# Reading an Integrase Site Through an Antibody's VH and VL

This integrase surface poses a mixed chemical problem. Acidic side chains sit close to basic ones, with greasy and aromatic residues alongside, so a binder must pair charges and cover hydrophobic surface within a small area. The binder here is an antibody Fv, a VH paired with a VL. The structures and the outcomes below are all computational predictions, not measurements: whether a substitution improved, weakened or preserved binding was judged by computation alone.

Target, integrase (possibly one domain of it): MASYRKRSNGWEYRINYYDSTGKRKPKTKGGFRTKSEAIKAAAEMELKLQDNVNVDEDITLYDYFKQWCEVYKKPTVSKITYKAYINSQRKIELFFGDKKLKSITATEYQRVLNSYAKTHAQDTVERFNVHVKTKIYKI

Starting design, VH and VL: VH: EVQLVQSGAEVKKPGESLKISCKGSGYSFTSDGFGWVRQMPGKGLEWMGFINLNTGVKNYAPSFQGQVTISADKSISTAYLQWSSLKASDTAMYYCARLYIDGPKLGRWSWGQGTLVTVSS VL: DIQMTQSPSSLSASVGDRVTITCRASQSIRFRLAWYQQKPGKAPKLLIYAADILESGVPSRFSGSGSGTDFTLTISSLQPEDFATYYCQQYRSSPITFGQGTKVEIK

The predicted pose of the binder on its target:
């Protein structure tokens, strides 16, 4: 959640986010002429920081996906549904190991998706694919 | 199917040299290595190290660094474990294992039958 | 180095019993845990890898669970041929390390 403060040189926003290691870090930017401009800029930065994996290019696919699950899925889905995400974490660890997010090719990712789809429900594979493919390949 | 056949049991005296072998079959060398595991009488399993068959790079567990030599001959699918001077404390069963370097089979090892090495004066 | 601690060190059970063996890693190994069965004079036999994947030819009464630091091997209905020592093994980081073993004796 962003906060706002009026400084001598204009408005400043502050956003707390989690880095690739799970540590909570602040992001601040000031110099906005109006509070409305700071709010708009903060909203844009919050969307970018939801993809904080892209800010840290050295994160593994596993750590990225686990962090994404914990932040966005664990608090919003049932315990039964969350088990499917844990199983996806197992599959990512199994197929990708310590591979960095930035080093995974489109072909390699698609090969793993095809293997995963053979043994899992299509909706689970589609949810995983939509989030991860967009972030990996910037479609 | 991976099959690993180790050389026969050895009875040695302290100070003697020894080289034991592990021959693999039914497997491609493109993405795997050979590891060695020691089991002292009545004790658990201890990792000694491995060799990458593609690169020849060796990795030893710290307690075995400088104590043994791990090597391989890729042309005959064979890994070796070698001592220049045996000690009585080297008495143990020695297993080889064929392992993957990465990928979904990373923890899916295949084991040889073991080579018993007895070192006594 | 990652230390692997098994519990219990030994146990006695009857045929048909449910047997549970636990393994704790000193730091997270994600899912990189294998379970082995070893009978006297024999090489270790792989039962489970990646915490819960059953090796081909291993009876379905064997199962694994866990992630991170806490792992469990379960034998749902103990059989006479399950008399053995069981080891867990992490393969997350070098050096590879094993638990101290759990000896399962049939009453």
């Amino acid at each position: 959640m962003a906060s706002y403060r009026k400084r001598s040189n204009g408005w400043e926003y502050r956003i707390n986010y989690y880095d690739s290691t799970g540590k909570r870090k602040p992001k601040t930017k000031g110099g906005f002429r109006t509070k409305s401009e700071a709010i708009k800029a903060a909203a844009e930065m919050e969307l970018k920081l939801q993809d904080n994996v892209n800010v840290d290019e050295d994160i593994t696919l596993y750590d990225y996906f686990k962090q994404w699950c914990e932040v966005y899925k664990k608090p919003t889905v049932s315990k039964i549904t969350y088990k499917a995400y844990i199983n996806s974490q197992r599959k990512i660890e199994l197929f990708f190991g310590d591979k960095k997010l930035k080093s995974i090719t489109a072909t390699e990712y698609q090969r793993v998706l095809n293997s995963y789809a053979k043994t899992h429900a299509q909706d689970t594979v589609e949810r995983f694919n939509v989030h991860v493919k967009t972030k990996i390949y910037k479609i | 199917e991976v099959q690993l056949v180790q050389s026969g049991a050895e009875v040695k005296k302290p100070g003697e040299s020894l080289k034991i072998s592990c021959k693999g079959s039914g497997y491609s060398f493109t993405s795997d290595g050979f590891g060695w595991v020691r089991q002292m009488p009545g004790k658990g399993l201890e990792w000694m190290g491995f060799i990458n068959l593609n690169t020849g790079v060796k990795n030893y567990a710290p307690s075995f660094q400088g104590q043994v030599t791990i090597s391989a001959d890729k042309s005959i699918s064979t890994a070796y474990l070698q001592w220049s001077s045996l000690k009585a404390s080297d008495t143990a069963m020695y297993y080889c294992a064929r392992l993957y370097i990465d990928g979904p089979k990373l923890g899916r090892w295949s084991w040889g039958q073991g080579t018993l090495v007895t070192v006594s004066s | 180095d990652i230390q692997m601690t098994q519990s219990p060190s030994s146990l006695s059970a009857s045929v048909g019993d449910r047997v549970t063996i636990t393994c704790r890693a000193s730091q997270s190994i994600r899912f990189r845990l294998a379970w082995y069965q070893q009978k006297p004079g024999k090489a270790p036999k792989l039962l489970i890898y990646a915490a819960d994947i059953l090796e081909s030819g291993v009876p379905s009464r064997f199962s694994g669970s866990g992630s991170g630091t806490d792992f469990t091997l379960t034998i749902s209905s103990l059989q006479p041929e399950d008399f053995a020592t069981y080891y867990c093994q992490q393969y997350r980081s070098s050096p590879i390390t094993f638990g101290q073993g759990t000896k399962v004796e049939i009453k």

Residues are numbered sequentially along each chain, not by an antibody scheme. The site lies mostly on helices, including Tyr62, Asp63, Arg90, Glu93, Leu94 and Phe95, with Gly97 and Asp98 in a loop. In the starting model, VL supplied most of the contacts and VH added Pro104, which rested against Leu94 and Phe95.

## CDR-L1 and the CDR-H3 loop

Round 1 put tyrosine in place of VL Arg30 and leucine in place of VL Phe31, both in CDR-L1. Arg30 lay against target Tyr62 and Glu93, formed salt bridges with Asp63, Glu93 and Asp98, and hydrogen-bonded through its side chain to the backbone of Gly97. Phe31 covered Tyr62, Gln89, Arg90 and Glu93. The pair was strongly disfavored by the calculation, and the starting design remained the running best. Neither new side chain could be placed reliably. Losing arginine's positive charge beside three acids probably hurt, though the two effects cannot be separated.

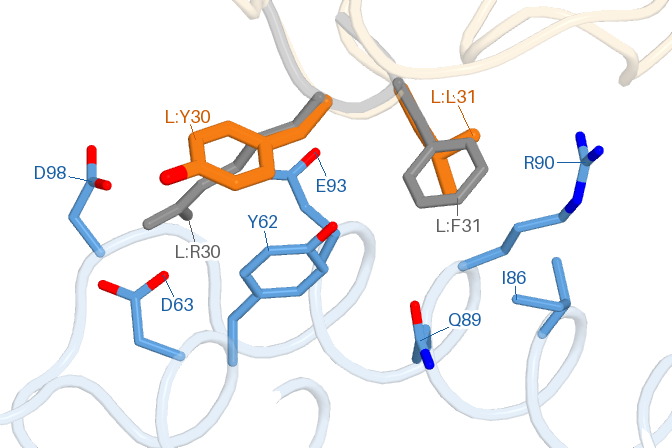
Close-up of tyrosine in place of VL Arg30 and leucine in place of VL Phe31, laid onto the earlier pose, with old side chains gray, new ones orange and target residues including Tyr62, Asp63, Arg90, Glu93 and Asp98 blue. Each close-up shows one of several predicted models, with close polar atoms joined by dashes; a bond that most other predictions lack is treated as absent in the text.

Round 2 moved to CDR-H3, with histidine in place of VH Ile101, a residue with no steady contact to the target. This substitution was predicted to be deleterious, so the running best was unchanged. The histidine's position was uncertain, and the contacts do not explain the loss.

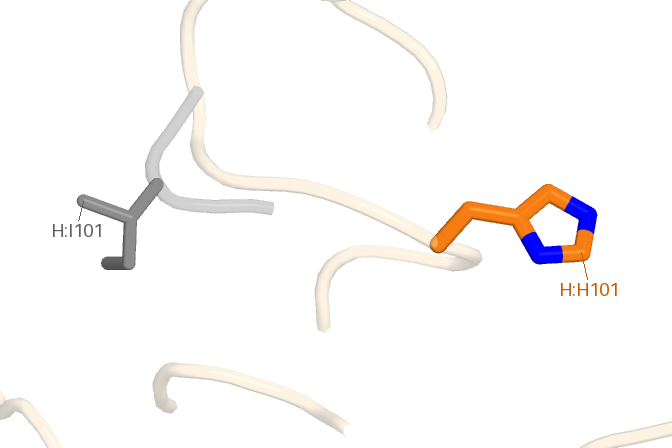
Close-up of histidine in place of VH Ile101, laid onto the earlier pose, with no target residue close enough to be drawn.

## CDR-L1 together with CDR-L2

Round 3 combined serine in place of VL Arg32 with valine in place of VL Ala50. Arg32 lay along target Glu93 and bridged to Glu93 and Asp98; Ala50, in CDR-L2, only grazed Leu94. The double variant was predicted to bind far worse and was set aside. No trustworthy placement emerged for either residue. Serine cannot replace arginine's charge, a likely contributor, but valine's share is unknown.

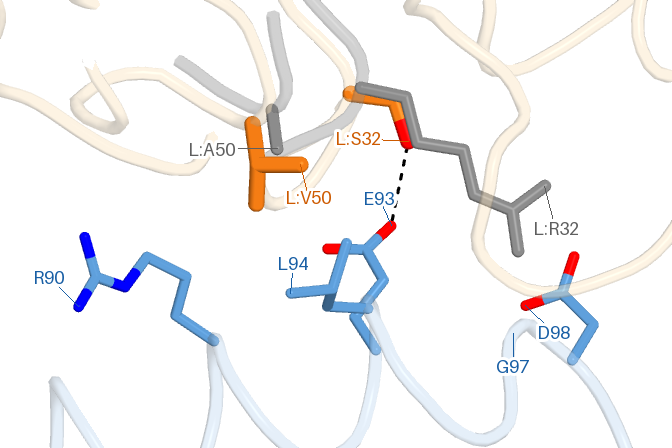
Close-up of serine in place of VL Arg32 and valine in place of VL Ala50, with target Arg90, Glu93, Leu94, Gly97 and Asp98.

Round 4 introduced asparagine in place of VL Phe31 and glycine in place of VL Ala50. The phenylalanine still spanned Tyr62, Gln89, Arg90 and Glu93, while the alanine skimmed Leu94. The calculation returned a large predicted loss, leaving the running best as it was. Both new residues were poorly resolved in the model. Asparagine is smaller and more polar than phenylalanine, which may have cost hydrophobic cover, but glycine could also have contributed.

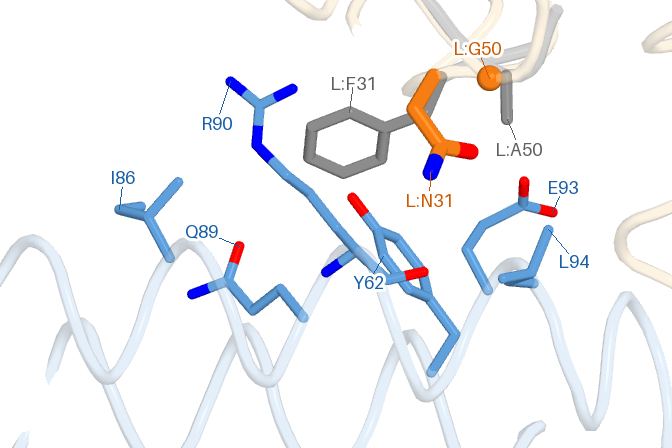
Close-up of asparagine in place of VL Phe31 and glycine in place of VL Ala50, laid onto the earlier pose, with target Tyr62, Ile86, Gln89, Arg90, Glu93 and Leu94.

## Where CDR-H3 and the VL loops share the surface

Round 5 placed proline at VH Gly103 and valine at VL Ala50. Both original residues made only marginal contact with target Leu94. Together the substitutions were favored by the calculation and became the running best. Pro103 now lay against Phe95 and Phe96, Val50 against Leu94, and VL Phe31 also reached Ile86. Some charged contacts disappeared: Arg30 to Asp63, and VL Arg92 to Asp98. Added nonpolar surface plausibly outweighed them, but this round could not divide the credit.

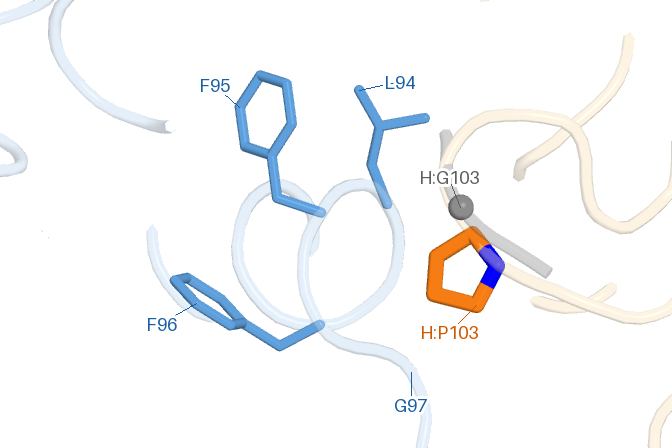
Close-up of proline in place of VH Gly103 and valine in place of VL Ala50, with target Leu94, Phe95, Phe96 and Gly97.

Round 6, built on that design, set glycine in place of VL Phe31 and histidine in place of VL Arg32. Phe31 touched Tyr62, Ile86, Gln89, Arg90 and Glu93; Arg32 bridged to Glu93 and Asp98. The pair was predicted to be severely deleterious and was not carried forward. The model could not settle either replacement. Glycine removes the whole aromatic side chain, a probable cost, although the histidine may have done equal harm.

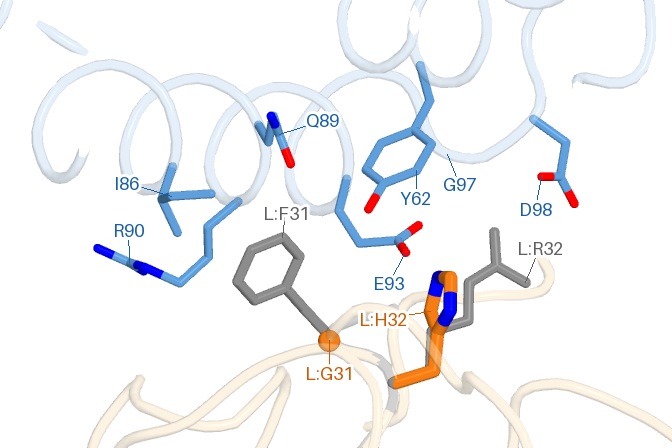
Close-up of glycine in place of VL Phe31 and histidine in place of VL Arg32, laid onto the earlier pose, with target Tyr62, Ile86, Gln89, Arg90, Glu93, Gly97 and Asp98.

Round 7 tested alanine in place of VL Asp52, which both lay against target Arg90 and formed a salt bridge with it. The result was a predicted gain, and this variant became the running best. Ala52 kept contact with Arg90 but gave up the bridge. The contacts do not show why the change was favored; they suggest only that this particular bridge was dispensable.

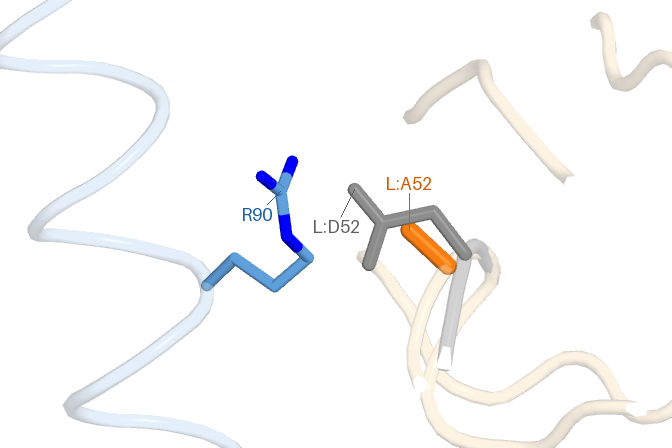
Close-up of alanine in place of VL Asp52, with target Arg90.

Round 8 returned glycine to VH position 103, in place of the proline touching Phe95 and Phe96. Binding was predicted to be worse, so Pro103 stayed. Gly103 merely brushed Leu94, and VL Val50 lost its contact with Glu93. With nothing else changed, the comparison supports proline here, probably because its nonpolar side chain covers aromatic surface that glycine cannot.

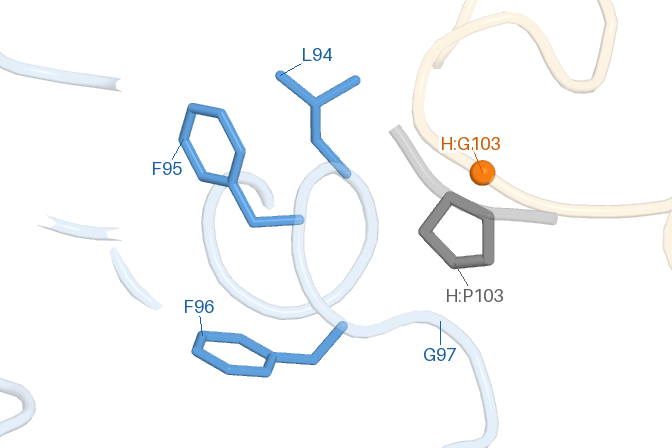
Close-up of glycine in place of VH Pro103, with target Leu94, Phe95, Phe96 and Gly97.

## Charge and bulk along the VL loops

Round 9 reversed a charge, with glutamate in place of VL Arg30. The arginine lay against Tyr62 and Glu93 and bridged to Glu93 and Asp98. The substitution was strongly disfavored, and the running best held. Glu30 had no dependable placement. Repulsion between this acid and the target's own acids is the likely reason.

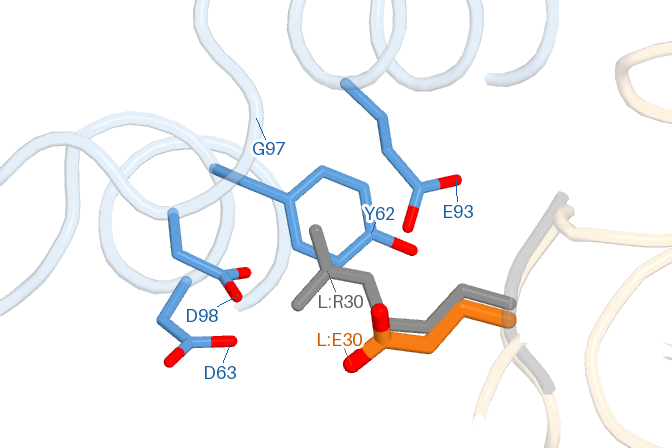
Close-up of glutamate in place of VL Arg30, with target Tyr62, Asp63, Glu93, Gly97 and Asp98.

Round 10 tried glutamate in place of VL Val50, which contacted Arg90, Glu93 and Leu94. It was predicted to be deleterious and was dropped. Glu50 still touched Arg90 and Leu94 but brought like charge close to Glu93. Salt bridges from Arg30 to Asp63 and Arg92 to Asp98 appeared, as did a hydrogen bond from Phe31's backbone to Glu93, yet VH Pro103 lost Phe95 and Pro104 lost Leu94. The clash of charge with Glu93 probably contributed.

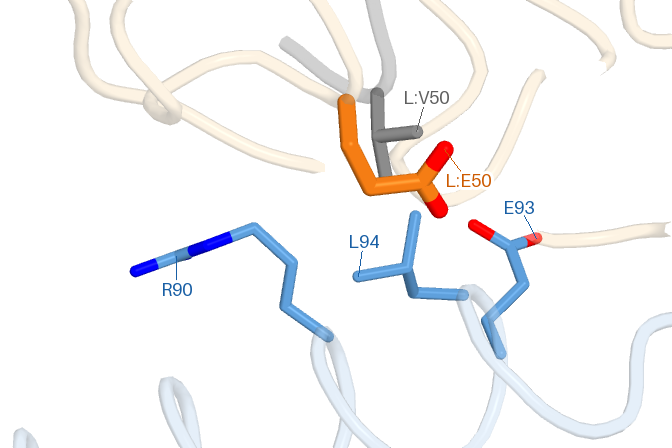
Close-up of glutamate in place of VL Val50, with target Arg90, Glu93 and Leu94.

Round 11 paired tryptophan in place of VL Val50 with glycine in place of VL Ala52. Val50 touched Arg90, Glu93 and Leu94, and Ala52 lay against Arg90. The calculation predicted far worse binding, and neither substitution was kept. Trp50 met Glu93 and Leu94 and hydrogen-bonded to Arg90 through its own backbone, while Gly52 hardly reached Arg90. The same extra polar contacts seen with Glu50 returned, but Pro103 lost Phe96 and Phe31 lost Glu93. Tryptophan's bulk may have disturbed the fit, though glycine's part remains unresolved.

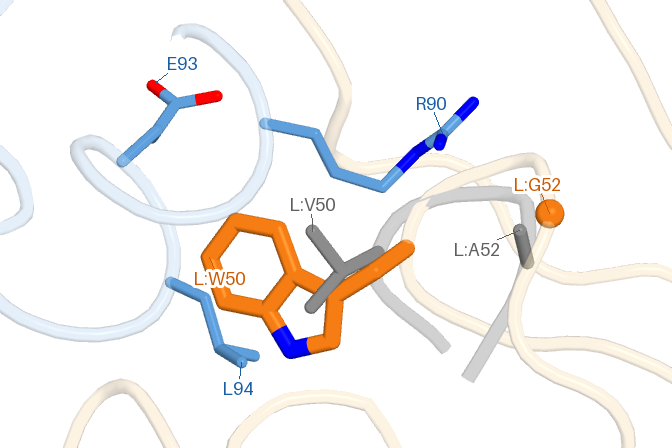
Close-up of tryptophan in place of VL Val50 and glycine in place of VL Ala52, with target Arg90, Glu93 and Leu94.

## CDR-H3, the VL framework and CDR-L2

Round 12 exchanged VH Pro103, seated against Phe95 and Phe96, for phenylalanine. A large predicted loss followed, and proline was retained. Phe103 contacted Gly97 instead, and Val50 no longer touched Glu93. The larger ring was probably too bulky for proline's place.

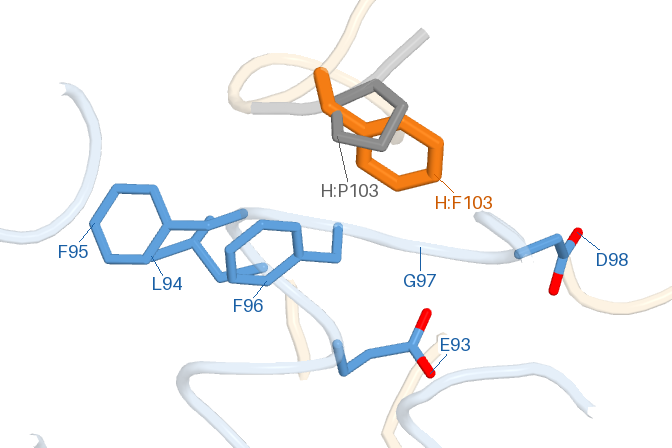
Close-up of phenylalanine in place of VH Pro103, with target Glu93, Leu94, Phe95, Phe96, Gly97 and Asp98.

Round 13 put glutamate in place of VL Tyr49, a framework residue at the margin of Leu94. This was predicted to be highly deleterious, so the tyrosine remained. Glu49 made no steady contact, while Val50 lost Glu93 and Ile53 lost Leu94. Trading an aromatic side chain for a charged one near greasy Leu94 is a likely cause.

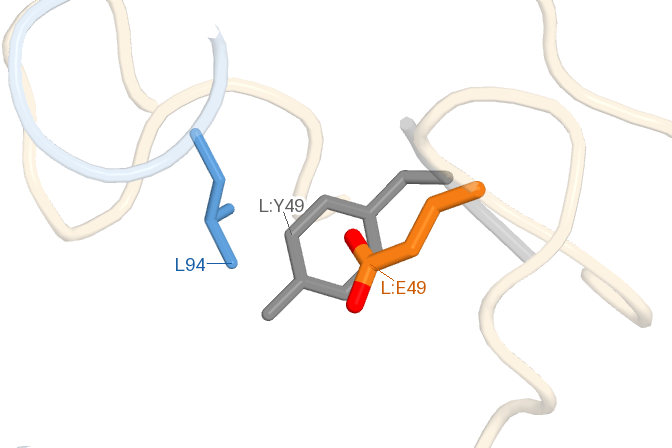
Close-up of glutamate in place of VL Tyr49, with target Leu94.

Round 14 substituted aspartate for VL Ile53, which rested against Leu94. The calculation favored the change, and it became the running best. Asp53 formed salt bridges with Arg90 and Lys91, Tyr49 settled against Leu94, and Val50's backbone hydrogen-bonded to Arg90. Pairing an acid with two basic residues is the likeliest source of the gain.

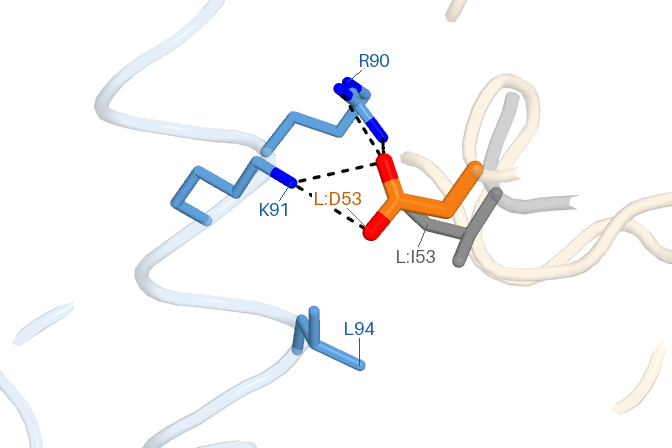
Close-up of aspartate in place of VL Ile53, with target Arg90, Lys91 and Leu94.

The round 14 design was the overall best, predicted to bind far better than the start, with a confidently modelled interface.

Final design, VH and VL: VH: EVQLVQSGAEVKKPGESLKISCKGSGYSFTSDGFGWVRQMPGKGLEWMGFINLNTGVKNYAPSFQGQVTISADKSISTAYLQWSSLKASDTAMYYCARLYIDPPKLGRWSWGQGTLVTVSS VL: DIQMTQSPSSLSASVGDRVTITCRASQSIRFRLAWYQQKPGKAPKLLIYVAADLESGVPSRFSGSGSGTDFTLTISSLQPEDFATYYCQQYRSSPITFGQGTKVEIK

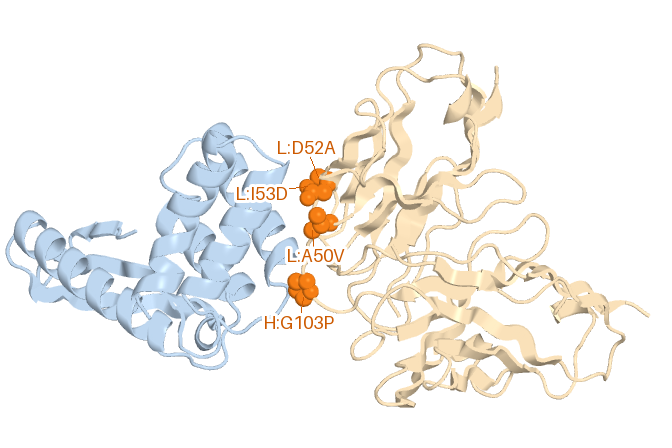
The whole final complex, with the target pale blue, the binder pale orange and the side chains that differ from the start shown as orange spheres.

## What this target wants from a binder

The predictions favor positive charge from VL CDR-L1 toward Glu93 and Asp98. Arg30 has the clearest support, since glutamate alone was strongly disfavored. Arg32 makes similar bridges, but its replacements were tested only alongside other changes. Phe31 offers broad aromatic cover from Tyr62 to Glu93; leucine, asparagine and glycine all appeared in losing pairs, so its importance is likely but not isolated.

Near Phe95 and Phe96, VH position 103 favors compact, nonpolar proline over both glycine and phenylalanine. At VL position 49, tyrosine is preferred to glutamate beside Leu94. At VL position 50, valine is preferred to glutamate; tryptophan also lost, but only with glycine at 52, and valine's advantage over the original alanine was never isolated.

In CDR-L2, placement of charge matters. Alanine was favored over aspartate at 52, whereas aspartate was favored over isoleucine at 53, where it meets Arg90 and Lys91. The predictions advise against an acid at VL positions 30, 49 or 50, and against judging a design by its salt bridges alone: some losing variants gained them. VH Ile101 is a further caution, because histidine there was disfavored without any contact to explain it.